# Recognizing a Mixed Polar and Apolar Surface: A Nanobody Against Immunity Protein 35

The site on Immunity protein 35 from Amycolatopsis posed a problem of mixed chemistry. Its strands and a helix presented aromatic and aliphatic side chains, while the adjoining loops carried hydroxyls, carboxylates and exposed backbone. A binder had to cover the apolar patches without leaving buried polar groups unpaired.

Target sequence: MLERENDVTRELCLRTLAQYVREDGPRLFAIYGVYHSLPLETVCGWGLEWDADHGGAVFYDPDTRLTWRADSAQKVLQRYRMVADARIVLGARGRLEP

Starting nanobody (VHH): QVQLQESGGGLVQAGSSLRLACAATGSIDGITAMGWYRQAPGKQRGMVAIINTNGYTSYADSVKGRFTISRDNAKNTVYLQMNSLKPEDTATYYCHAKALYIYGDWLLESHYWGQGTQVTVSS

Predicted starting complex, target first:
């Protein structure tokens, strides 16, 4: 009886988590720009941003393999603007197929 | 830290060719550009050729059409093919790398230099 109750509870939790990860994911964003220091040296990178309650973004530039965390996509943009004329593109929240 | 190792310099006659190589090792993530600079005695160090990670190249006017920079991403190595060498090309050639790094909340630039390789072009 206790083992069955734990199994039912675990399966309900997994079902709820499966729905959550399919439907309530972060949004995609991109940052592109031209660095100040060399002519036509460019950046293109991509990130994921979670909503304000969870906080946080991650960003990856595949050319340099730099990866970093920030409080938001706007924060990543602000940091790139220290070294580049940088712009941002924001996507919709991600959904995964069932 | 990035370490740069140059090779391929030497003494050649005018009209000859040389190929320089520069291998980057160490903390090579973050490199956005590599290139070659040169300095002759009594002169300022000047850009010769630059190549970015996205393949864009830039050359000094004095070497256009004669020098070609290329990159082997798998080896983190850049090459400078120097054709139709002139006595005016005589200099110490330095490999350079520009890299970004993260320090706390900041994105900052670093510059790394090789020890230099001598190219001497005689008449």
């Amino acid at each position: 009886m206790l083992e069955r109750e734990n199994d039912v509870t675990r399966e309900l939790c997994l079902r709820t988590l499966a729905q959550y990860v399919r439907e309530d994911g972060p949004r995609l964003f991109a940052i592109y720009g031209v660095y100040h220091s060399l002519p036509l040296e460019t950046v293109c990178g991509w990130g994921l941003e979670w909503d304000a309650d969870h906080g946080g973004a991650v960003f990856y530039d595949p050319d340099t393999r730099l990866t970093w965390r920030a409080d938001s996509a706007q924060k990543v943009l602000q940091r790139y603007r220290m070294v580049a004329d940088a712009r941002i593109v924001l996507g919709a929240r991600g959904r995964l197929e069932p | 830290q990035v370490q740069l190792q140059e090779s391929g310099g030497g003494l050649v006659q005018a009209g000859s060719s040389l190929r320089l190589a520069c291998a980057a090792t160490g903390s090579i993530d973050g490199i956005t550009a590599m290139g070659w600079y040169r300095q002759a005695p009594g002169k300022q160090r000047g850009m010769v050729a630059i190549i970015n990670t996205n393949g864009y190249t830039s050359y000094a006017d004095s070497v256009k059409g004669r020098f070609t920079i290329s990159r082997d991403n798998a080896k983190n190595t850049v090459y400078l093919q120097m054709n139709s060498l002139k006595p005016e090309d005589t200099a110490t050639y330095y490999c350079h790398a520009k890299a970004l790094y993260i320090y706390g909340d900041w994105l900052l630039e670093s510059h790394y230099w090789g020890q230099g390789t001598q190219v001497t072009v005689s008449s």

Residues are numbered sequentially along each chain, not by an antibody scheme. All structures and binding changes came from computational prediction, not from the laboratory. In each round, a script made replacements in the baseline, the best design up to that point.

## The target's loops and helix

The first round tested Ala33→Val in CDR1, and the model indicated impaired binding. Ala33 had only grazed the target's Leu38 and Glu41, and the valine variant had no reliable pose. A branched side chain may have been too bulky here.

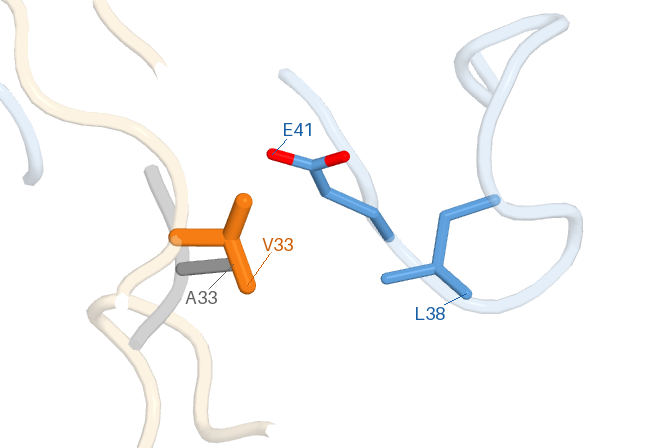
Ala33→Val beside the target's Leu38 and Glu41, with the old side chain gray, the new one orange and target residues blue. Throughout, dashed lines are the polar contacts of just the one model drawn; the text follows the consensus of the predictions, so the two can differ.

Asn52→Met in CDR2 seemed to leave predicted affinity about intact. The asparagine had hydrogen-bonded to the backbone of the target's Leu40, whereas methionine simply packed against Leu40 and Glu41. The binder's Asn54 took over the backbone bond, perhaps compensating. The baseline was retained.

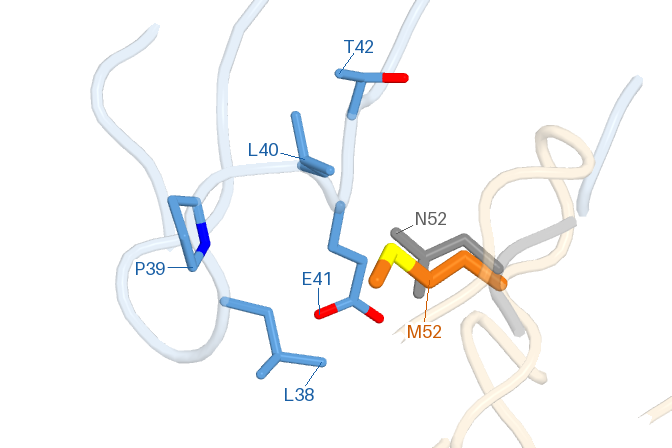
Asn52→Met beside the target's Leu38 to Thr42.

With Gly30→Ala, Leu107→Gln and Glu109→Gln together, predicted binding went down sharply, and no dependable pose emerged. In CDR1, Gly30 had made a backbone-to-backbone hydrogen bond with the target's Thr64. In CDR3, Leu107 had rested on the target's Trp68, Arg79, Tyr80 and Val83, and Glu109 had bonded to its Ser37. A polar amide probably suited the leucine's largely apolar site poorly, but the effects could not be separated.

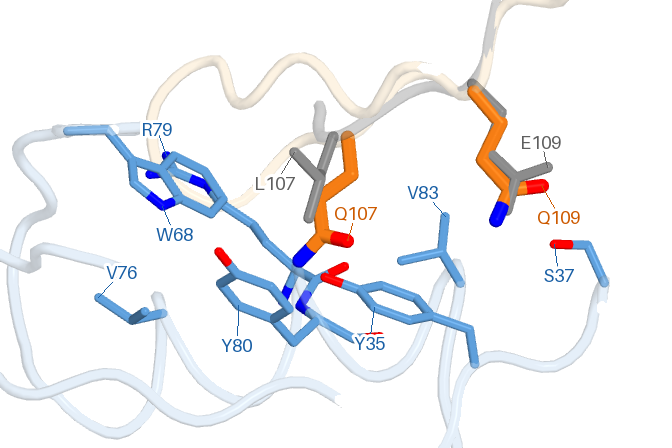
Leu107→Gln and Glu109→Gln, laid onto the earlier pose, near the target's Ser37, Trp68, Arg79, Tyr80 and Val83.

Computationally, the binder carrying Leu107→Pro alone bound less favorably than the baseline. Its pose was also uncertain. Proline has less reach than leucine and constrains the backbone, either of which could have disturbed the packing between the target's Trp68 and helix.

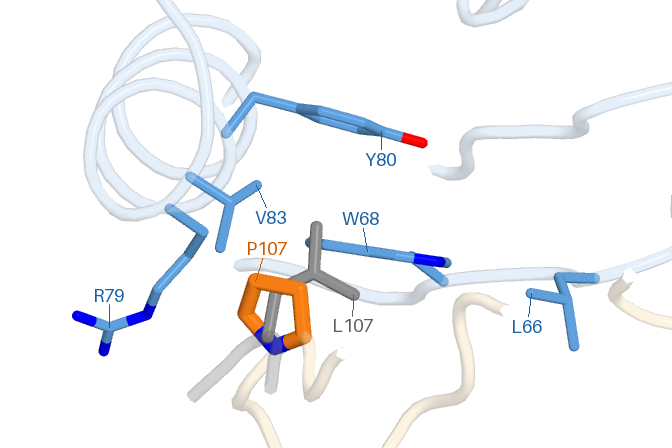
Leu107→Pro among the target's Leu66, Trp68, Arg79, Tyr80 and Val83.

## CDR1 and its surroundings

After Thr32→Ser in CDR1, the binder showed a predicted gain in affinity. Serine kept the hydrogen bond to the target's Glu41 but gave up packing on Tyr35. The binder's Ile50 gained contact with the target's Pro39, and its Lys98 traded a bond to Ser37 for packing on Leu38. Removing a methyl group may have let the surfaces settle together differently. This variant became the baseline.

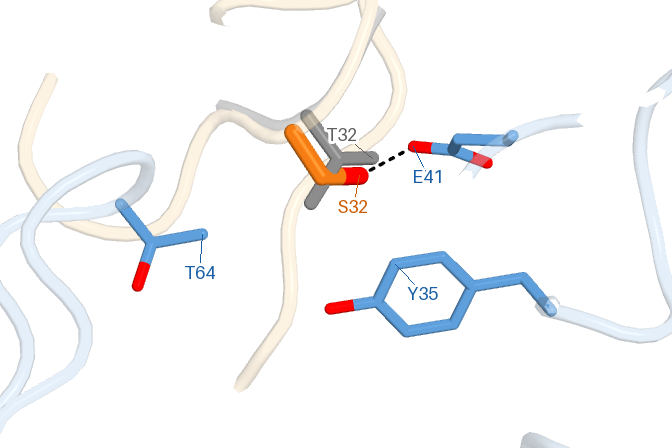
Thr32→Ser near the target's Tyr35, Glu41 and Thr64.

For Ile31→Thr, Leu100→Gly and Glu109→Gly, the model indicated severely impaired binding. No pose was reliable. Ile31 had been peripheral, but Leu100 in CDR3 had covered the target's Tyr35, Thr64 and Leu66, and Glu109 had engaged its Ser37 and Val83. The glycines removed both side chains and may also have loosened the loop.

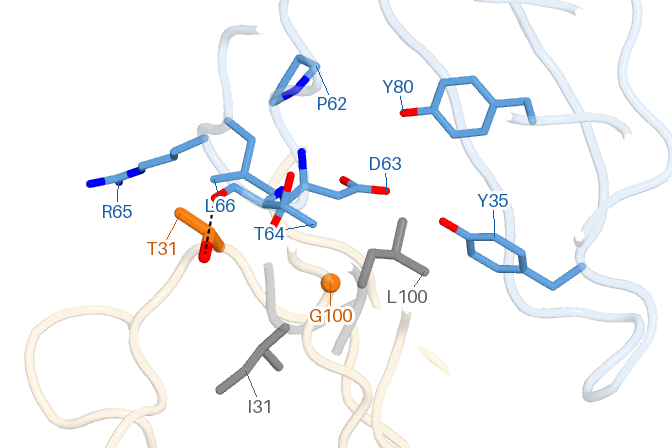
Leu100→Gly and Ile31→Thr near the target's Tyr35 and Pro62 to Leu66.

Leu108→Tyr in CDR3 seemed to diminish predicted affinity greatly. Leu108 had merely brushed the target's Val83, and tyrosine made no consistent contact. The neighboring Leu107 lost its packing on the target's Arg79. Such small changes hardly explained the loss, so an effect on loop shape was possible.

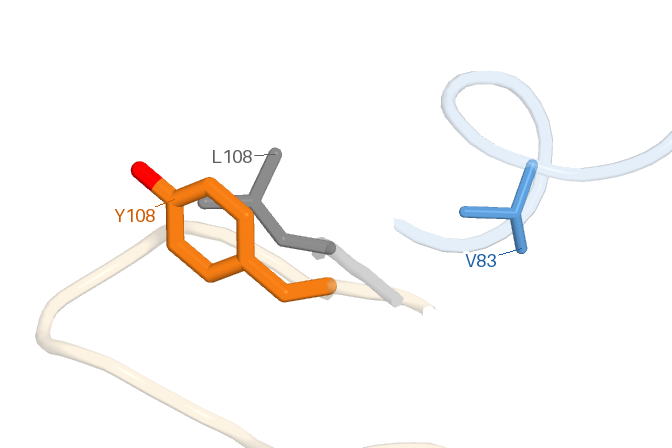
Leu108→Tyr beside the target's Val83.

With Ile31→Pro, Ser32→Gly and Tyr56→Trp, predicted binding stayed about level. Proline made no lasting contact, and glycine lost the bond to the target's Glu41. In CDR2, the ring at position 56 moved from the target's Leu40 to Thr42 and Val43. Binder residues 52 to 54 gained contact with the target's Asp63, while the bonds from Gly30 and Asn54 to its Thr64 and Thr42 disappeared. Gains and losses may have cancelled, and the baseline stood.

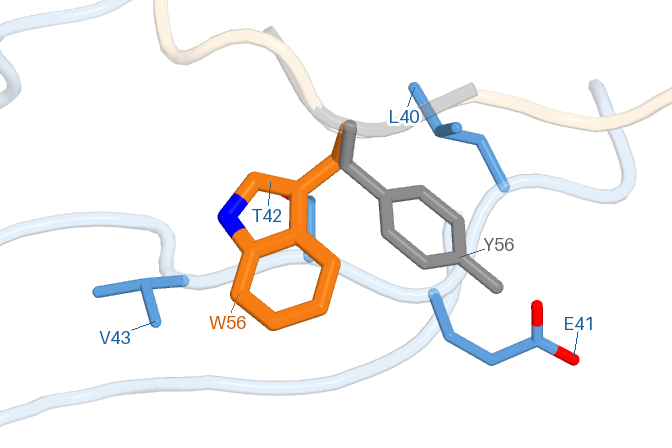
Tyr56→Trp near the target's Leu40 to Val43, with the old binder laid onto the new pose.

## Around the target's Asp63 and Ser37

Computationally, the binder carrying Asn54→Ser, Ser58→Asn and Glu109→Asp bound more favorably than the baseline. In CDR2, Asn54 had bonded to the target's Thr42, whereas Ser54 engaged Asp63 through both backbone and side chain. Asn58 reached the backbone of the target's Pro39, which serine had only skimmed. Asp109 preserved the contacts with the target's Ser37 and Val83, and the binder's Asn52 and His111 gained bonds to Asp63 and Ser37, respectively. The richer polar network plausibly helped, though no single replacement could be credited. All three were carried forward.

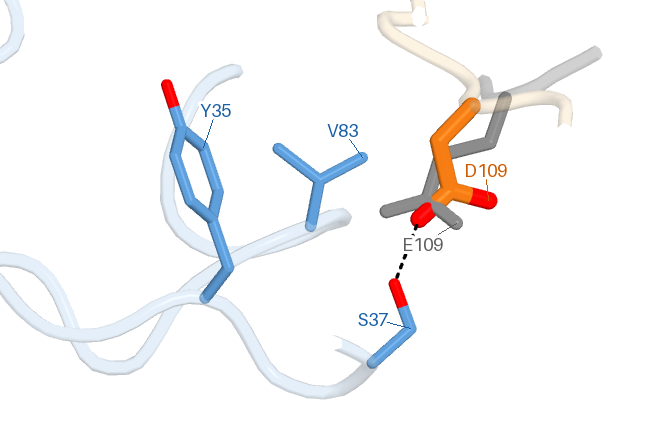
Glu109→Asp near the target's Tyr35, Ser37 and Val83.

After Lys98→Phe in CDR3, the model predicted a gain in affinity. Both residues packed on the target's Tyr35 and Leu38, and the binder's His111 now also packed on Ser37. An aromatic ring probably suited these apolar neighbors better than a charged amine, which is costly to take out of water. Phe98 entered the baseline.

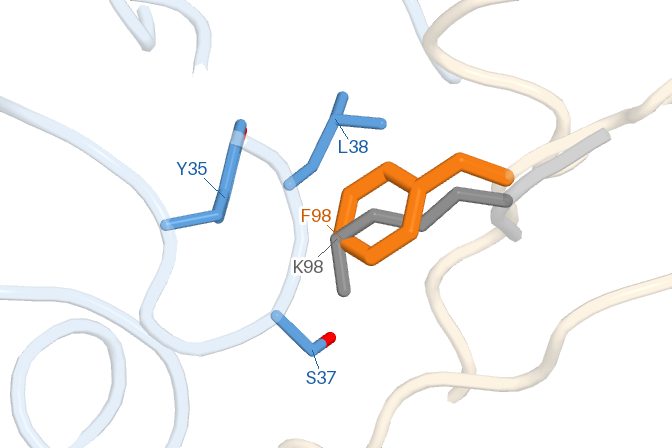
Lys98→Phe beside the target's Tyr35, Ser37 and Leu38.

For Asp109→Leu, the model indicated impaired binding. Leucine still touched the target's Val83 but could not hydrogen-bond to Ser37. Other contacts lapsed too, including the bond between the binder's Gly30 and the target's Thr64. The carboxylate, whether on glutamate or aspartate, may have helped hold the whole binder in register.

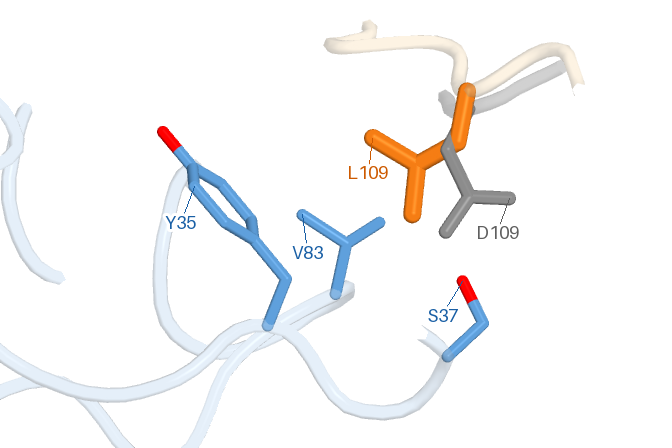
Asp109→Leu near the target's Tyr35, Ser37 and Val83.

## Packing by CDR2 and CDR3

Tyr56→Glu, Leu100→Tyr and Trp106→Phe together seemed to diminish predicted affinity severely. The variant had no trustworthy pose. In the baseline, Tyr56 lay on the target's Thr42 and Val43, Leu100 on its Tyr35 and Thr64, and Trp106 of CDR3 on its Met82. A new charge near the target's acidic loops or crowding at position 100 could have been responsible.

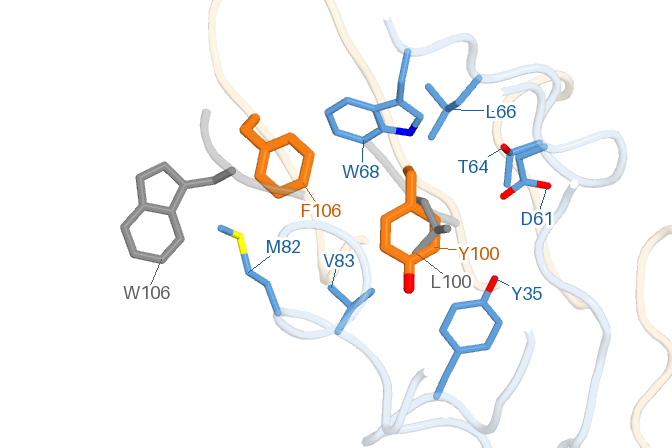
Leu100→Tyr and Trp106→Phe, laid onto the earlier pose, near the target's Tyr35, Thr64, Leu66, Trp68 and Met82.

With Tyr56→Met, Leu100→Val and Leu107→Trp, predicted binding went down steeply. Methionine kept the tyrosine's partners, but the shorter valine lost the target's Thr64. Tryptophan exchanged the target's Val83 for Met82. All three remained largely apolar, suggesting that shape mattered as well as hydrophobicity.

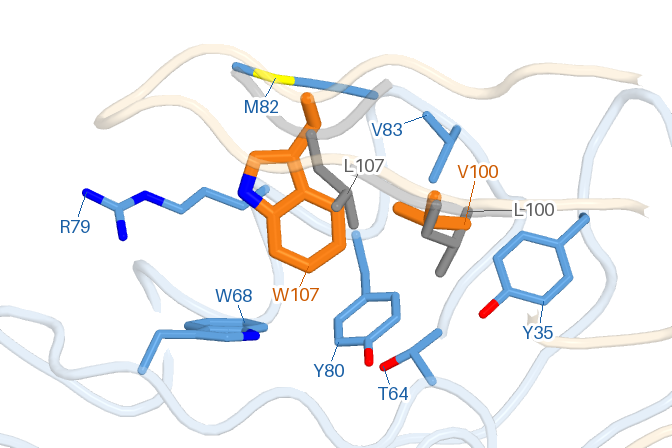
Leu107→Trp and Leu100→Val near the target's Tyr35, Thr64, Trp68 and helix residues Arg79, Tyr80, Met82 and Val83.

Computationally, the binder carrying Gly30→Ala, Ser54→Pro and Tyr56→Phe bound far less favorably than the baseline. Phenylalanine packed as tyrosine had, but alanine lost the backbone bond to the target's Thr64. Proline, lacking both a hydroxyl and a backbone NH, could only lean on the target's Asp63, and the binder's Thr53 lost its bond there too. The missing hydrogen bonds were the likeliest cause.

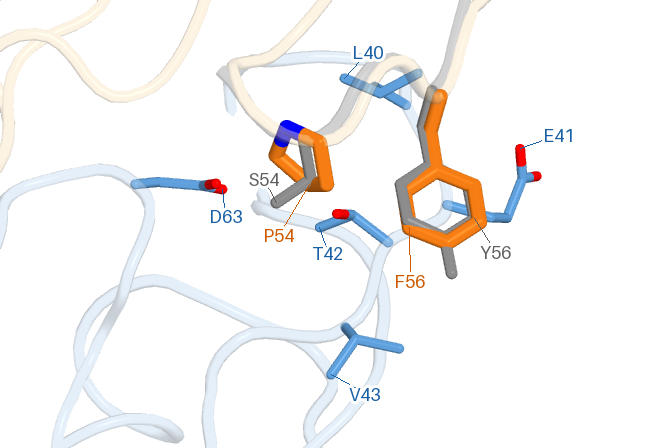
Tyr56→Phe and Ser54→Pro near the target's Leu40 to Val43 and Asp63.

After Ile50→Tyr, Leu107→Val and His111→Gln, the binder showed a large predicted loss in affinity. In CDR2, Ile50 had spanned the target's Leu38, Pro39 and Leu40, whereas tyrosine met only Leu38. Valine no longer reached the target's Tyr80, and glutamine lost the histidine's bond to Ser37. Any of these might have contributed.

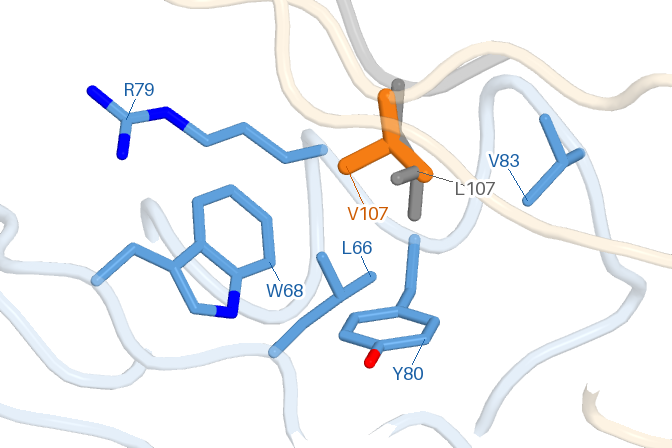
Leu107→Val among the target's Leu66, Trp68, Arg79, Tyr80 and Val83.

## The target's Met82 and the contacts near Thr64

For Trp106→Met, the model indicated essentially unaltered binding. Methionine packed on the target's Met82 as tryptophan had, and the backbone of the binder's Asp105 gained a bond to the target's Arg79. The indole ring appeared unnecessary, but the baseline was kept.

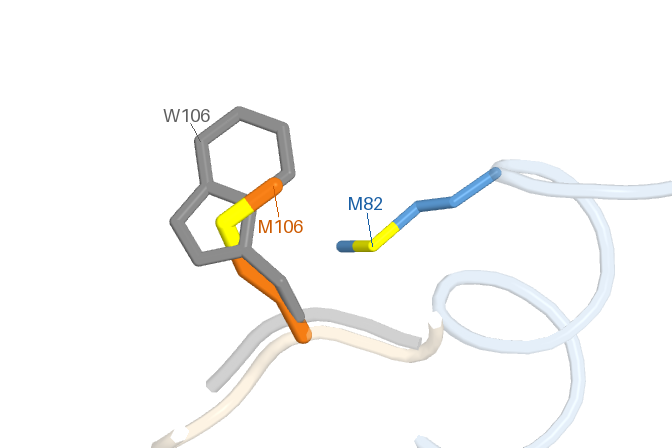
Trp106→Met beside the target's Met82.

Gly30→Lys, Tyr56→Gly and Leu100→Met seemed to diminish predicted affinity. Methionine preserved the leucine's contacts, but lysine lost the backbone bond to the target's Thr64, and glycine abandoned its Thr42 and Val43. New packing by the binder's Ser32 and Met47 apparently did not compensate.

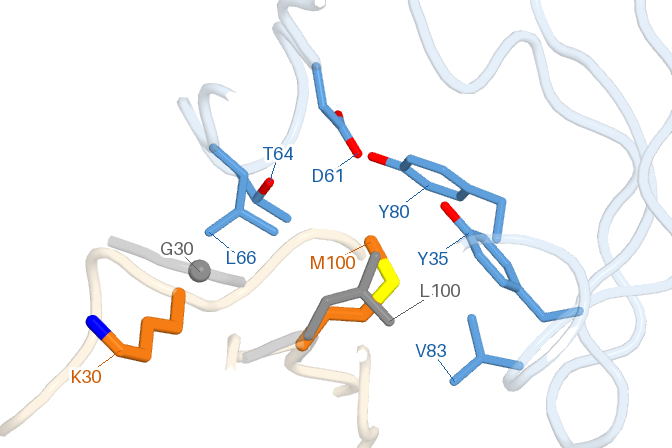
Leu100→Met and Gly30→Lys near the target's Tyr35, Asp61, Thr64 and Leu66.

With Trp106→Gly, predicted binding stayed about level, and the baseline was unchanged. Glycine scarcely reached the target's Trp68 and Met82, while the backbone bond from the binder's Asp105 to the target's Arg79 appeared again. Either the packing on Met82 contributed little or this bond offset its loss.

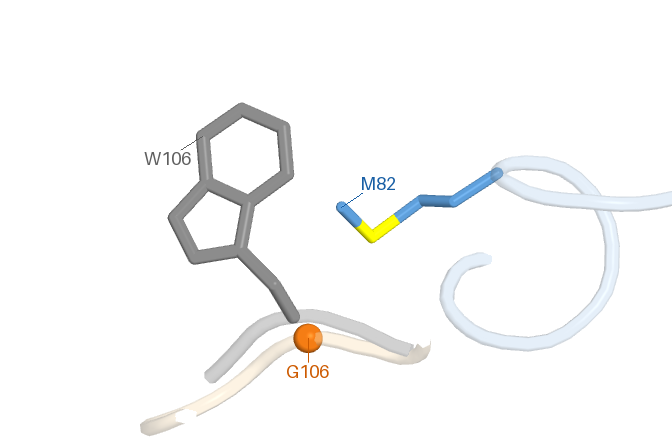
Trp106→Gly beside the target's Met82.

Computationally, the binder carrying Ser54→Thr, Phe98→Arg and Asp109→Pro bound far less favorably than the baseline. Threonine packed on the target's Pro62 and Asp63 without the serine's hydrogen bonds. Arginine restored a charge beside the target's Tyr35 and lost Leu38. Proline gave up the bond to the target's Ser37, and the binder's Gly30 and Asn52 also lost hydrogen bonds. These changes probably compounded one another.

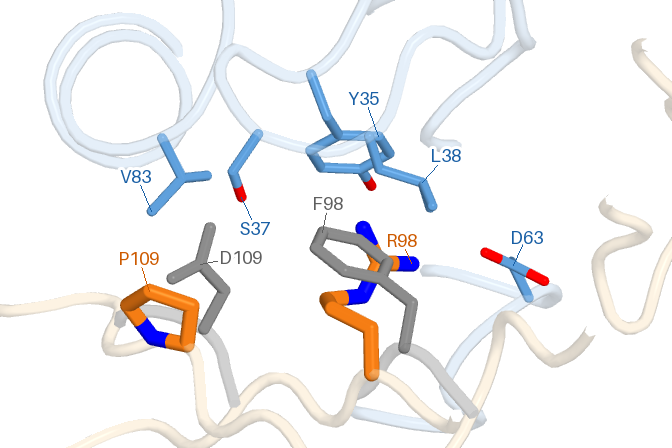
Phe98→Arg and Asp109→Pro near the target's Tyr35, Ser37, Leu38, Asp63 and Val83.

## What the surface favored

The best design carried Thr32→Ser, Asn54→Ser, Ser58→Asn, Lys98→Phe and Glu109→Asp. It had a confidently modelled interface and was predicted to bind far better than the starting nanobody.

Best design: QVQLQESGGGLVQAGSSLRLACAATGSIDGISAMGWYRQAPGKQRGMVAIINTSGYTNYADSVKGRFTISRDNAKNTVYLQMNSLKPEDTATYYCHAFALYIYGDWLLDSHYWGQGTQVTVSS

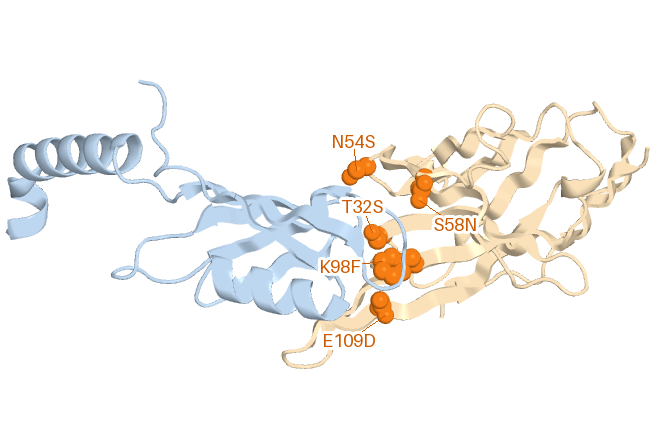
The whole final complex, with the target pale blue, the binder pale orange and side chains that differ from the start as orange spheres.

The predictions favored well-fitted apolar side chains on the target's apolar patches. Phenylalanine at binder position 98 covered Tyr35 and Leu38, and leucine at 107 lay between Trp68 and the helix. The binder's Ile50, Tyr56, Leu100 and Ile102 extended the packing, while its Asp105 paired with the target's Arg79, although none of these was tested alone.

On the target's loops, the predictions favored compact hydrogen-bonding groups. The binder's Asn52, Thr53 and Ser54 surrounded Asp63, its Asn58 met the backbone of Pro39, and its Asp109 and His111 engaged Ser37. Gly30 supplied the binder's backbone bond to Thr64, and serine was preferred to threonine at position 32. Position 106 tolerated very different sizes.

The predictions argued against valine at binder position 33, a positive charge at 98, proline at 107, tyrosine at 108 and a side chain unable to hydrogen-bond at 109. Replacing Gly30, Ser54 or Leu100 of the best design also looked risky, but that evidence came only from combined replacements.